Interviewer: How does a binder grip a helical surface where exposed aromatic rings, which need covering, lie among charges that need partners or water? That is the problem at this site on a spore coat protein from Eubacteriales.

The target sequence is: MNLTQKETELLKDLKSQEELCIEKYGKYGADACDGALKNLFSSIRSTEQSHLQTVEKILRGEEVTSPAAPSAVSQTYEGAPSSCSVTEKQNDAYLCRDALAMEKHVSSLYDVSIFEFSDPVLRDTLNHIQKEEQNHGQQLYEYLAKNNMYNA

The starting minibinder, of 93 residues, is: SKEEEEREELKKFFREALEIAMGWFWLKKGDKERGIEDPMDEFGKQEILRVIKRILKRATKKELEELREEAKKKVPKEDFPEIEKLIEEALKQ

Backbone model:
């Protein structure tokens, strides 16, 4: 598959953002107190690693196939409320808010990138990734809500 | 046919972009309800609305009427006016 210059530059930007996400989720997971939150960050990080591999395959000119339907795994957060201390919960809330802001940024980059690609298989692939990014945002949002962590 | 494929692809683009826009509407509404001011909510919303506007410029008048009815059914009542405005603008060209 031959990419245009524009498509290549968009994919390089997406690759850079996925690399940053992987690094940040690693840090978030190490710093979080609540075990359920550590598991959530670890799960998201694994998905971001898969996204990076997909973007790298496209950049190398390797064929990708249309992705299967999104996993039946919950799109909403289902964990129990945190039992960490007040100070530990405050730190966990900061990590979640930072992660959510990052997910919004990455999702926006996928939003504008999808519609610049001519190959429908590539568009389907990027659209699938974008939907997974929105799901990550929703999970983080619901974690914050369930643990009453939105207050300044 | 190729022409029929192009028409169906345009509608697919619109539906995909509309779903993305609804995600931004949801995020912005949630943040507003909680007193959170995040410029990214408006920025992300405006970026996808710009994409929708571009898609709609390629639609025929008949397709615009169809897409209006689809969007009216899918988009929450409070958010639909922003989508309808873009469709109205496209109908004027």
């Amino acid at each position: 598959m031959n990419l245009t210059q524009k498509e290549t530059e968009l994919l390089k930007d997406l690759k850079s953002q996925e690399e940053l996400c992987i690094e940040k989720y690693g840090k978030y997971g190490a710093d979080a107190c609540d075990g359920a939150l550590k598991n959530l960050f670890s799960s998201i990080r694994s998905t971001e690693q898969s996204h990076l591999q997909t973007v790298e395959k496209i950049l190398r000119g390797e064929e990708v196939t249309s992705p299967a339907a999104p996993s039946a795994v919950s799109q909403t957060y289902e964990g129990a409320p945190s039992s960490c201390s007040v100070t530990e919960k405050q730190n966990d809330a900061y990590l979640c808010r930072d992660a959510l802001a990052m997910e919004k940024h990455v999702s926006s980059l996928y939003d504008v990138s999808i519609f610049e690609f001519s190959d429908p298989v590539l568009r389907d692939t990027l659209n699938h990734i974008q939907k997974e990014e929105q799901n990550h945002g929703q999970q983080l949002y619901e974690y914050l809500a369930k643990n009453n962590m939105y207050n300044a | 046919s190729k022409e029929e494929e192009e028409r169906e692809e345009l509608k697919k683009f619109f539906r995909e972009a509309l779903e993305i826009a609804m995600g931004w509407f949801w995020l912005k509404k949630g943040d507003k309800e909680r007193g959170i001011e995040d410029p990214m909510d408006e920025f992300g919303k405006q970026e996808i609305l710009r994409v929708i506007k571009r898609i709609l410029k390629r639609a025929t008048k008949k397709e615009l009427e169809e897409l209006r009815e689809e969007a009216k059914k899918k988009v929450p009542k409070e958010d639909f006016p922003e989508i309808e405005k873009l469709i109205e603008e496209a109908l004027k060209q």

Designer: It meets that surface with two helices and the loop between them. All structures and outcomes here are computed predictions, with no experimental measurement behind them. Each design is compared with the reference, the best one so far.

Interviewer: What happens with W26L, in the binder's first helix?

Designer: It is expected to be a weaker binder. W26 rests against the target's Q138 and Y141, and with leucine the binder has no reliably predicted placement. The smaller side chain probably cannot replace the broad ring surface.

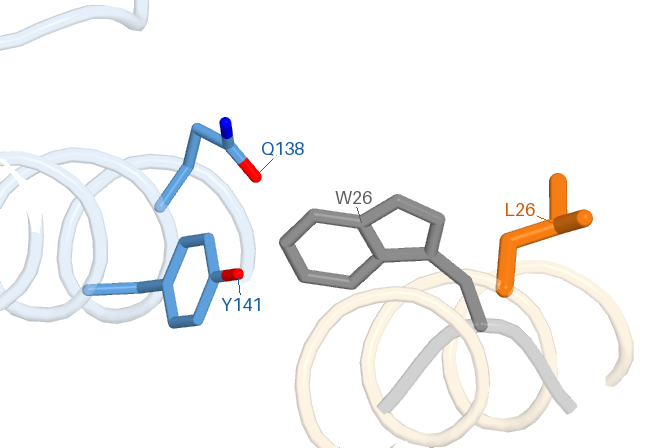
W26L beside target Q138 and Y141, with the old side chain gray, the new one orange and target residues blue. Only one of the repeated predictions is pictured each time, with dashes for its possible hydrogen bonds; the text counts only contacts that most of the models share.

Interviewer: And D41Q, in the second helix?

Designer: The calculation disfavors it. D41 forms a salt bridge with target K104, while the glutamine design has no trustworthy docking arrangement. Glutamine can hydrogen-bond but is neutral, so I infer that the charge matters.

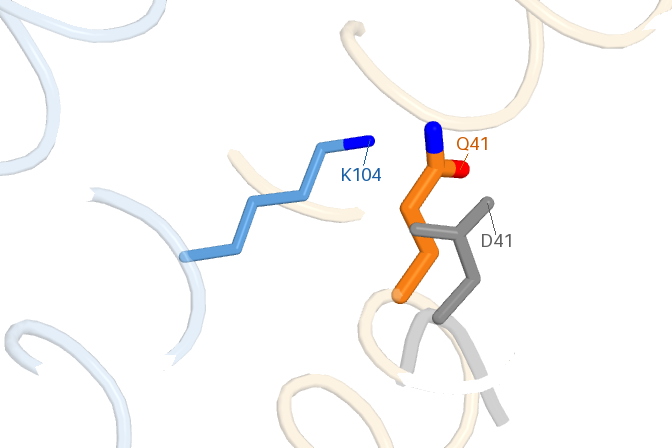
D41Q shown with target K104.

Interviewer: What about D38L, in the loop?

Designer: That design is expected to be a much weaker binder. D38 also pairs with target K104, whose charge leucine cannot balance. The modelled placement becomes too uncertain to describe new contacts.

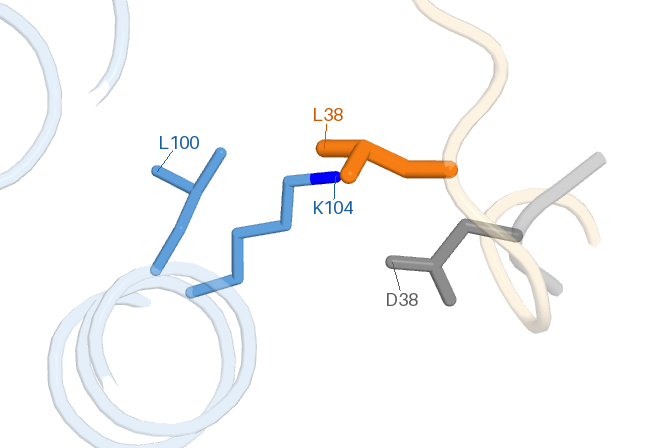
D38L laid onto the earlier design's pose, with target L100 and K104.

Interviewer: How does D38S fare?

Designer: It is disfavored too. Serine is small and polar, but cannot make the salt bridge to target K104, and the binder's position is again uncertain. The starting design remains the reference.

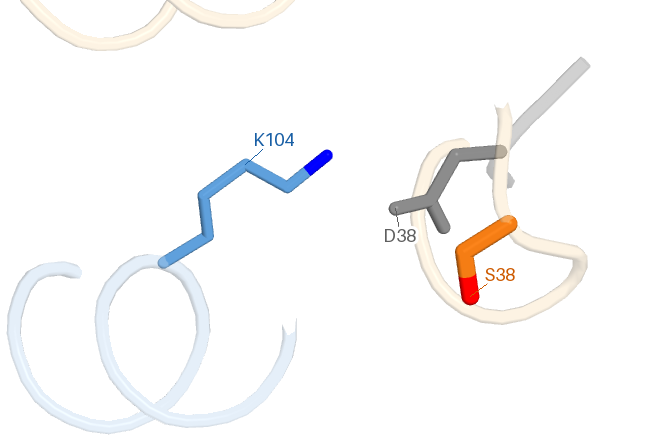
D38S shown with target K104.

Interviewer: What does R34L do, at the end of the first helix?

Designer: It is strongly favored by the calculation and becomes the reference. Arginine hydrogen-bonds to target Y141 and lies against Y141 and Y150. Leucine gives up that hydrogen bond but keeps both rings and reaches target A145, while its backbone hydrogen-bonds to the backbone of target N151. Binder I36 loses its packing against Y150. This largely nonpolar patch seems to suit a compact hydrophobic side chain.

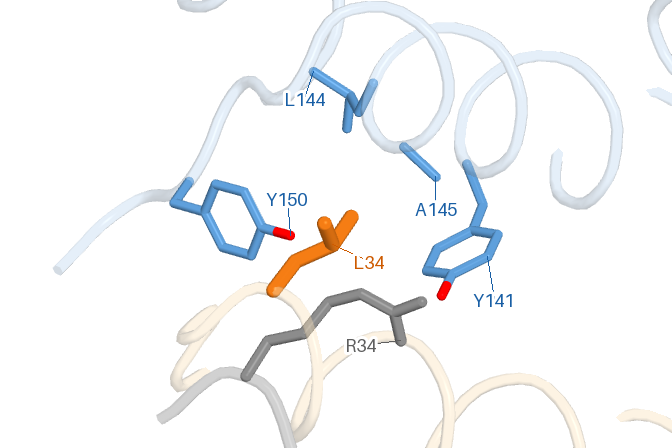
R34L among target Y141, L144, A145 and Y150.

Interviewer: With L34 in place, what about D38Q?

Designer: Weaker binding is expected. Glutamine hydrogen-bonds to target K104 and the backbone of R97, and touches A101, but the salt bridge is gone. Leucine, serine and glutamine all fall short here, suggesting that the negative charge is worth more than added neutral contacts.

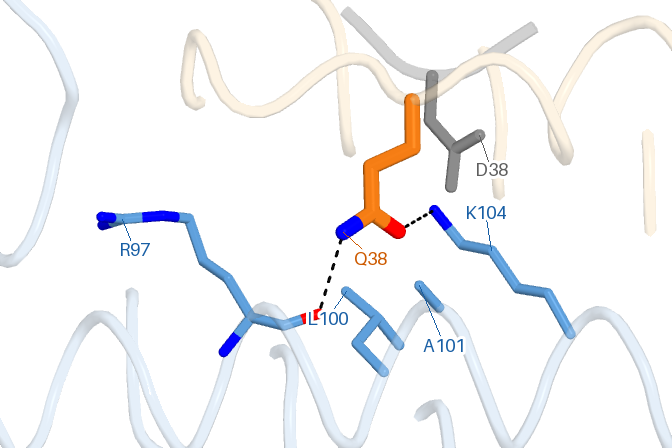
D38Q with target R97, L100, A101 and K104.

Interviewer: And M40L, in the second helix?

Designer: It is disfavored. Both side chains lean on target K104, but the hydrogen bond from the binder's G30 backbone to target Y141 disappears. Branched leucine may seat the binder differently from flexible methionine.

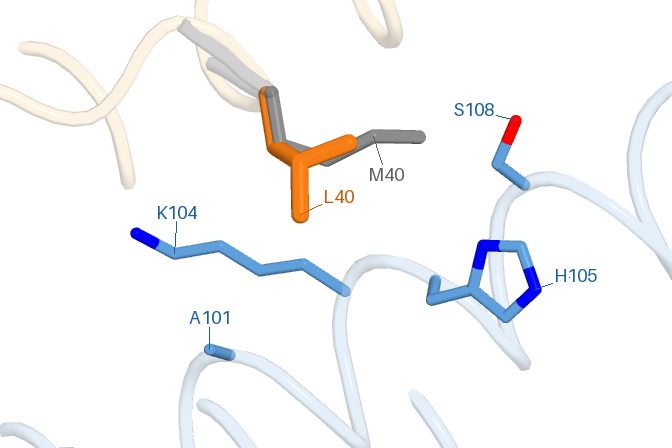
M40L with target A101, K104, H105 and S108.

Interviewer: What comes of E9K, early in the first helix?

Designer: A much weaker binder is expected. E9 makes a salt bridge with target R123, whereas lysine finds no lasting partner and is probably repelled. Binder E16 and I20 also lose contact with target F115, and G30 loses its bond to target Y141, so the disturbance extends along the helix.

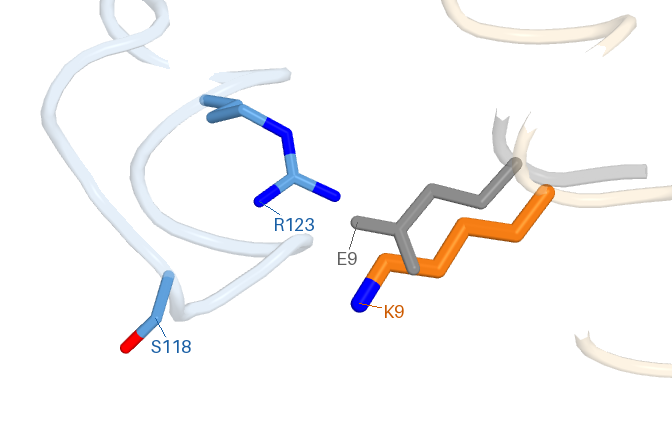
E9K with target S118 and R123.

Interviewer: How about V51E, in the second helix?

Designer: The prediction is essentially unchanged, and valine stays. Glutamate still contacts target F115, presumably through its methylene groups. The binder loses G30's bond to target Y141 and R54's salt bridge with target E116; the contacts don't explain why that costs so little.

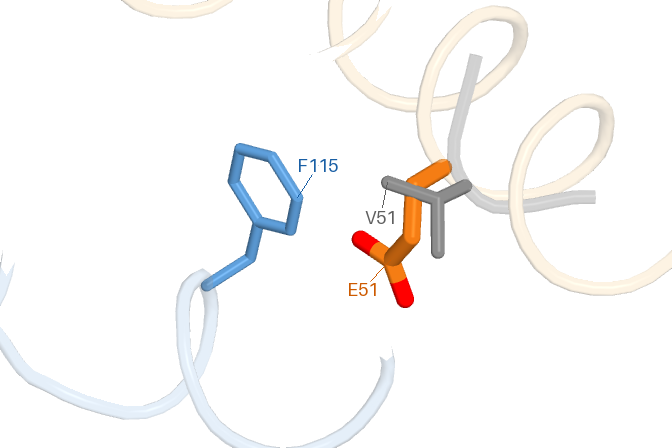
V51E beside target F115.

Interviewer: And I48N, on the same helix?

Designer: The calculation strongly disfavors it. Isoleucine only grazes target F115, and asparagine only brushes S108 and D111, yet the first helix's contacts rearrange. Binder E9 loses target R123, E16 trades F115 for a salt bridge with K131, I20 trades D111 for N127, and F13 gains I114. My inference is that I48 supports the binder's own helix packing, which polar asparagine would do poorly.

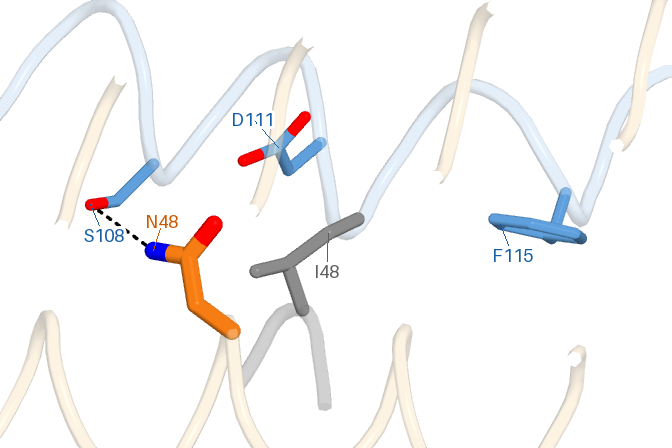
I48N with target S108, D111 and F115.

Interviewer: What does I36W do in the loop?

Designer: It is expected to weaken binding. Isoleucine sits at the fringe of target R97, L100, K104, L144 and N151, while tryptophan settles against R97. The contacts leave the penalty unexplained, though the loop may struggle to accommodate the bulk.

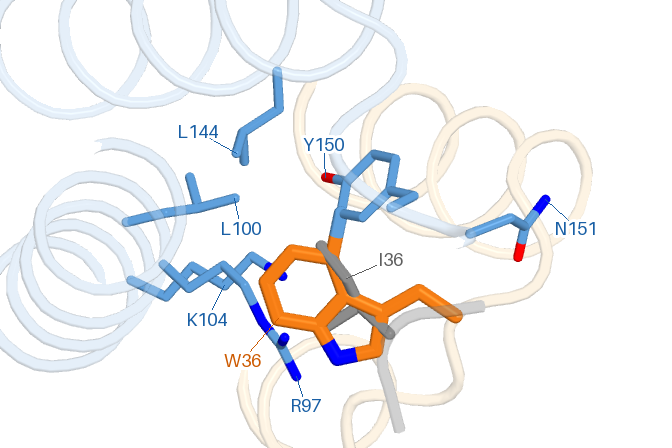
I36W with target R97, L100, K104, L144, Y150 and N151.

Interviewer: What about V51I?

Designer: This design is expected to be a stronger binder, so I51 joins L34 in the reference. Like valine, isoleucine lies against target F115. Its extra carbon plausibly fills the space beside the ring better, without the charge that glutamate brings.

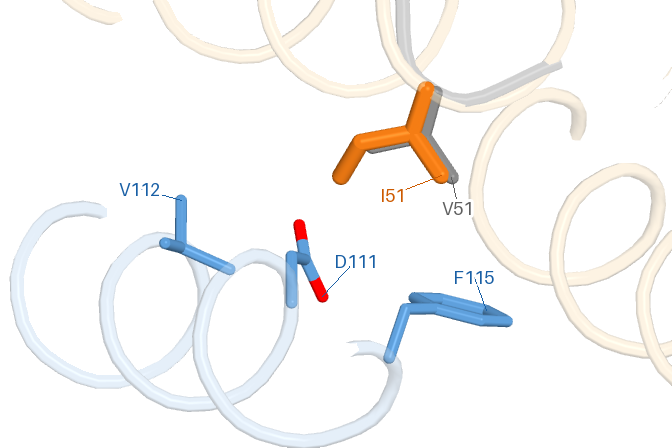
V51I with target D111, V112 and F115.

Interviewer: And E16F, in the first helix?

Designer: It comes out about level and is not kept. Both residues touch target F115 and N127. Phenylalanine removes a negative charge near target D124, and binder E19 gains a salt bridge with target K131, but these apparent benefits bring no clear predicted advantage.

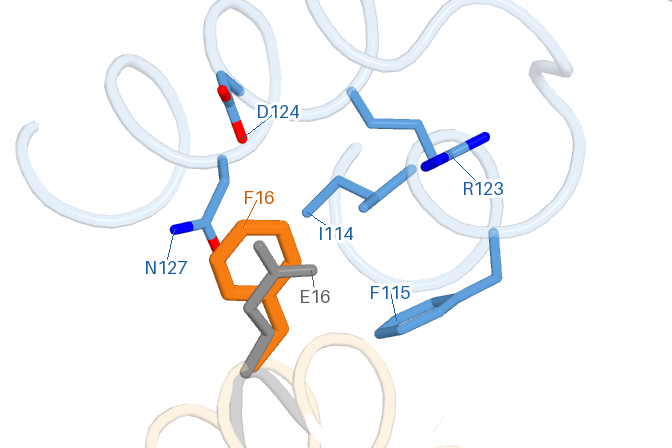
E16F with target I114, F115, R123, D124 and N127.

Interviewer: How does F13M compare, a turn earlier?

Designer: The calculation favors it, and it is carried forward. Methionine keeps phenylalanine's contacts with target F115 and R123, while binder E9 now nestles against target P120 and R123. A flexible chain may let this end of the helix settle more closely than a rigid ring does.

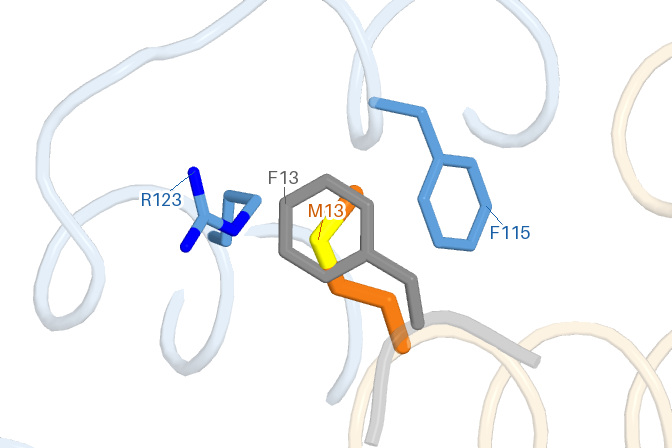
F13M beside target F115 and R123.

Interviewer: What happens with L34K?

Designer: Binding is expected to be weaker, so leucine stays. In this reference it contacts target Y141, L144, A145 and Y150. Lysine retains only Y150 and a backbone hydrogen bond to N151, although binder D31 and I36 pick up contacts with Y150. With both arginine and lysine trailing leucine, a long cationic side chain looks poorly matched here.

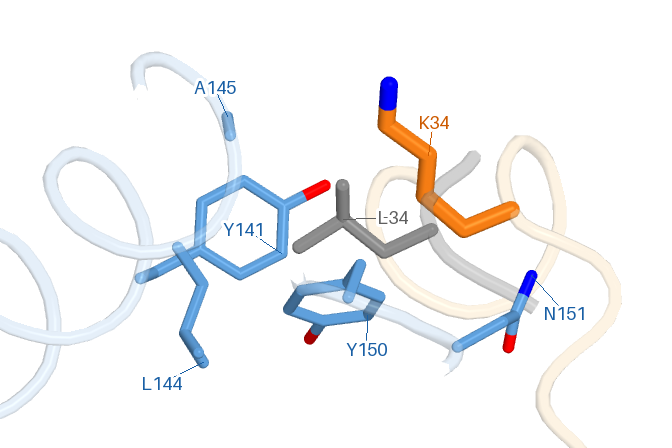
L34K among target Y141, L144, A145, Y150 and N151.

Interviewer: And L27M, in the first helix?

Designer: The calculation has no real preference, and leucine is retained. L27 touches target K104, and methionine additionally reaches L100 and G137. A wider reach need not mean stronger predicted binding.

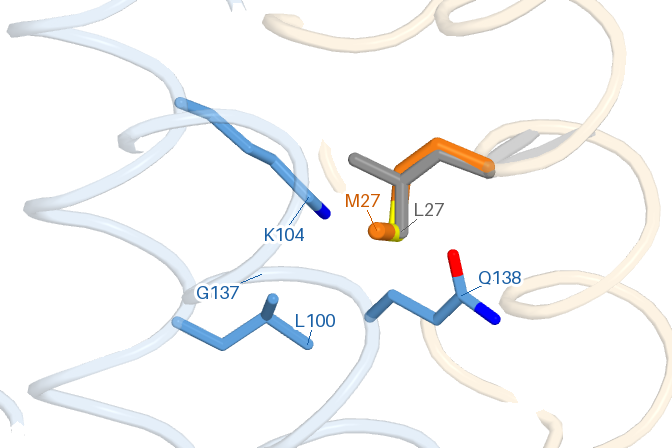
L27M with target L100, K104, G137 and Q138.

Interviewer: Which design ranks highest overall?

Designer: F13M/R34L/V51I, which is expected to be a much stronger binder than the start and has a confidently predicted interface.

Its sequence is: SKEEEEREELKKMFREALEIAMGWFWLKKGDKELGIEDPMDEFGKQEILRIIKRILKRATKKELEELREEAKKKVPKEDFPEIEKLIEEALKQ

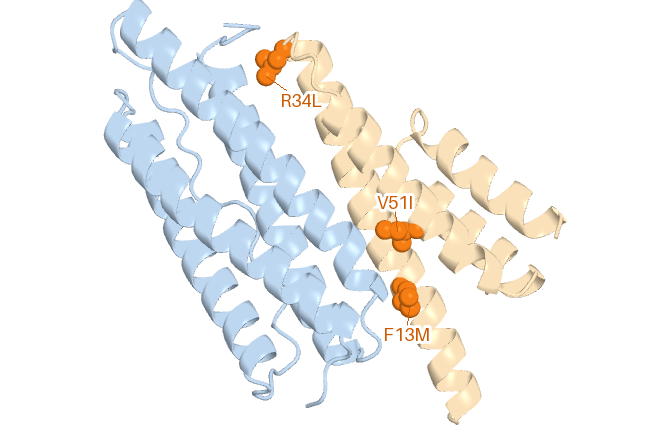
The whole final complex, with the target pale blue, the binder pale orange and side chains that differ from the start as orange spheres.

Interviewer: So what does this target want from a binder?

Designer: The predictions favor nonpolar cover for two patches. Around target F115, that means flexible methionine at binder position 13 and isoleucine at 51, alongside A17, I20 and I55. Around target Y141, it means broad tryptophan at 26 and leucine at 34. They also favor acidic partners for the target's positive charges: D38 and D41 for K104, and E9 for R123.

Binder M40, I36 and I48 are preferred over their alternatives, even though the isoleucines hardly meet the target, while positions 16 and 27 tolerate the substitutions tried. The predictions argue against neutralizing or reversing those acids, shrinking W26, putting a positive charge at 34, adding bulk at 36 or making 48 polar.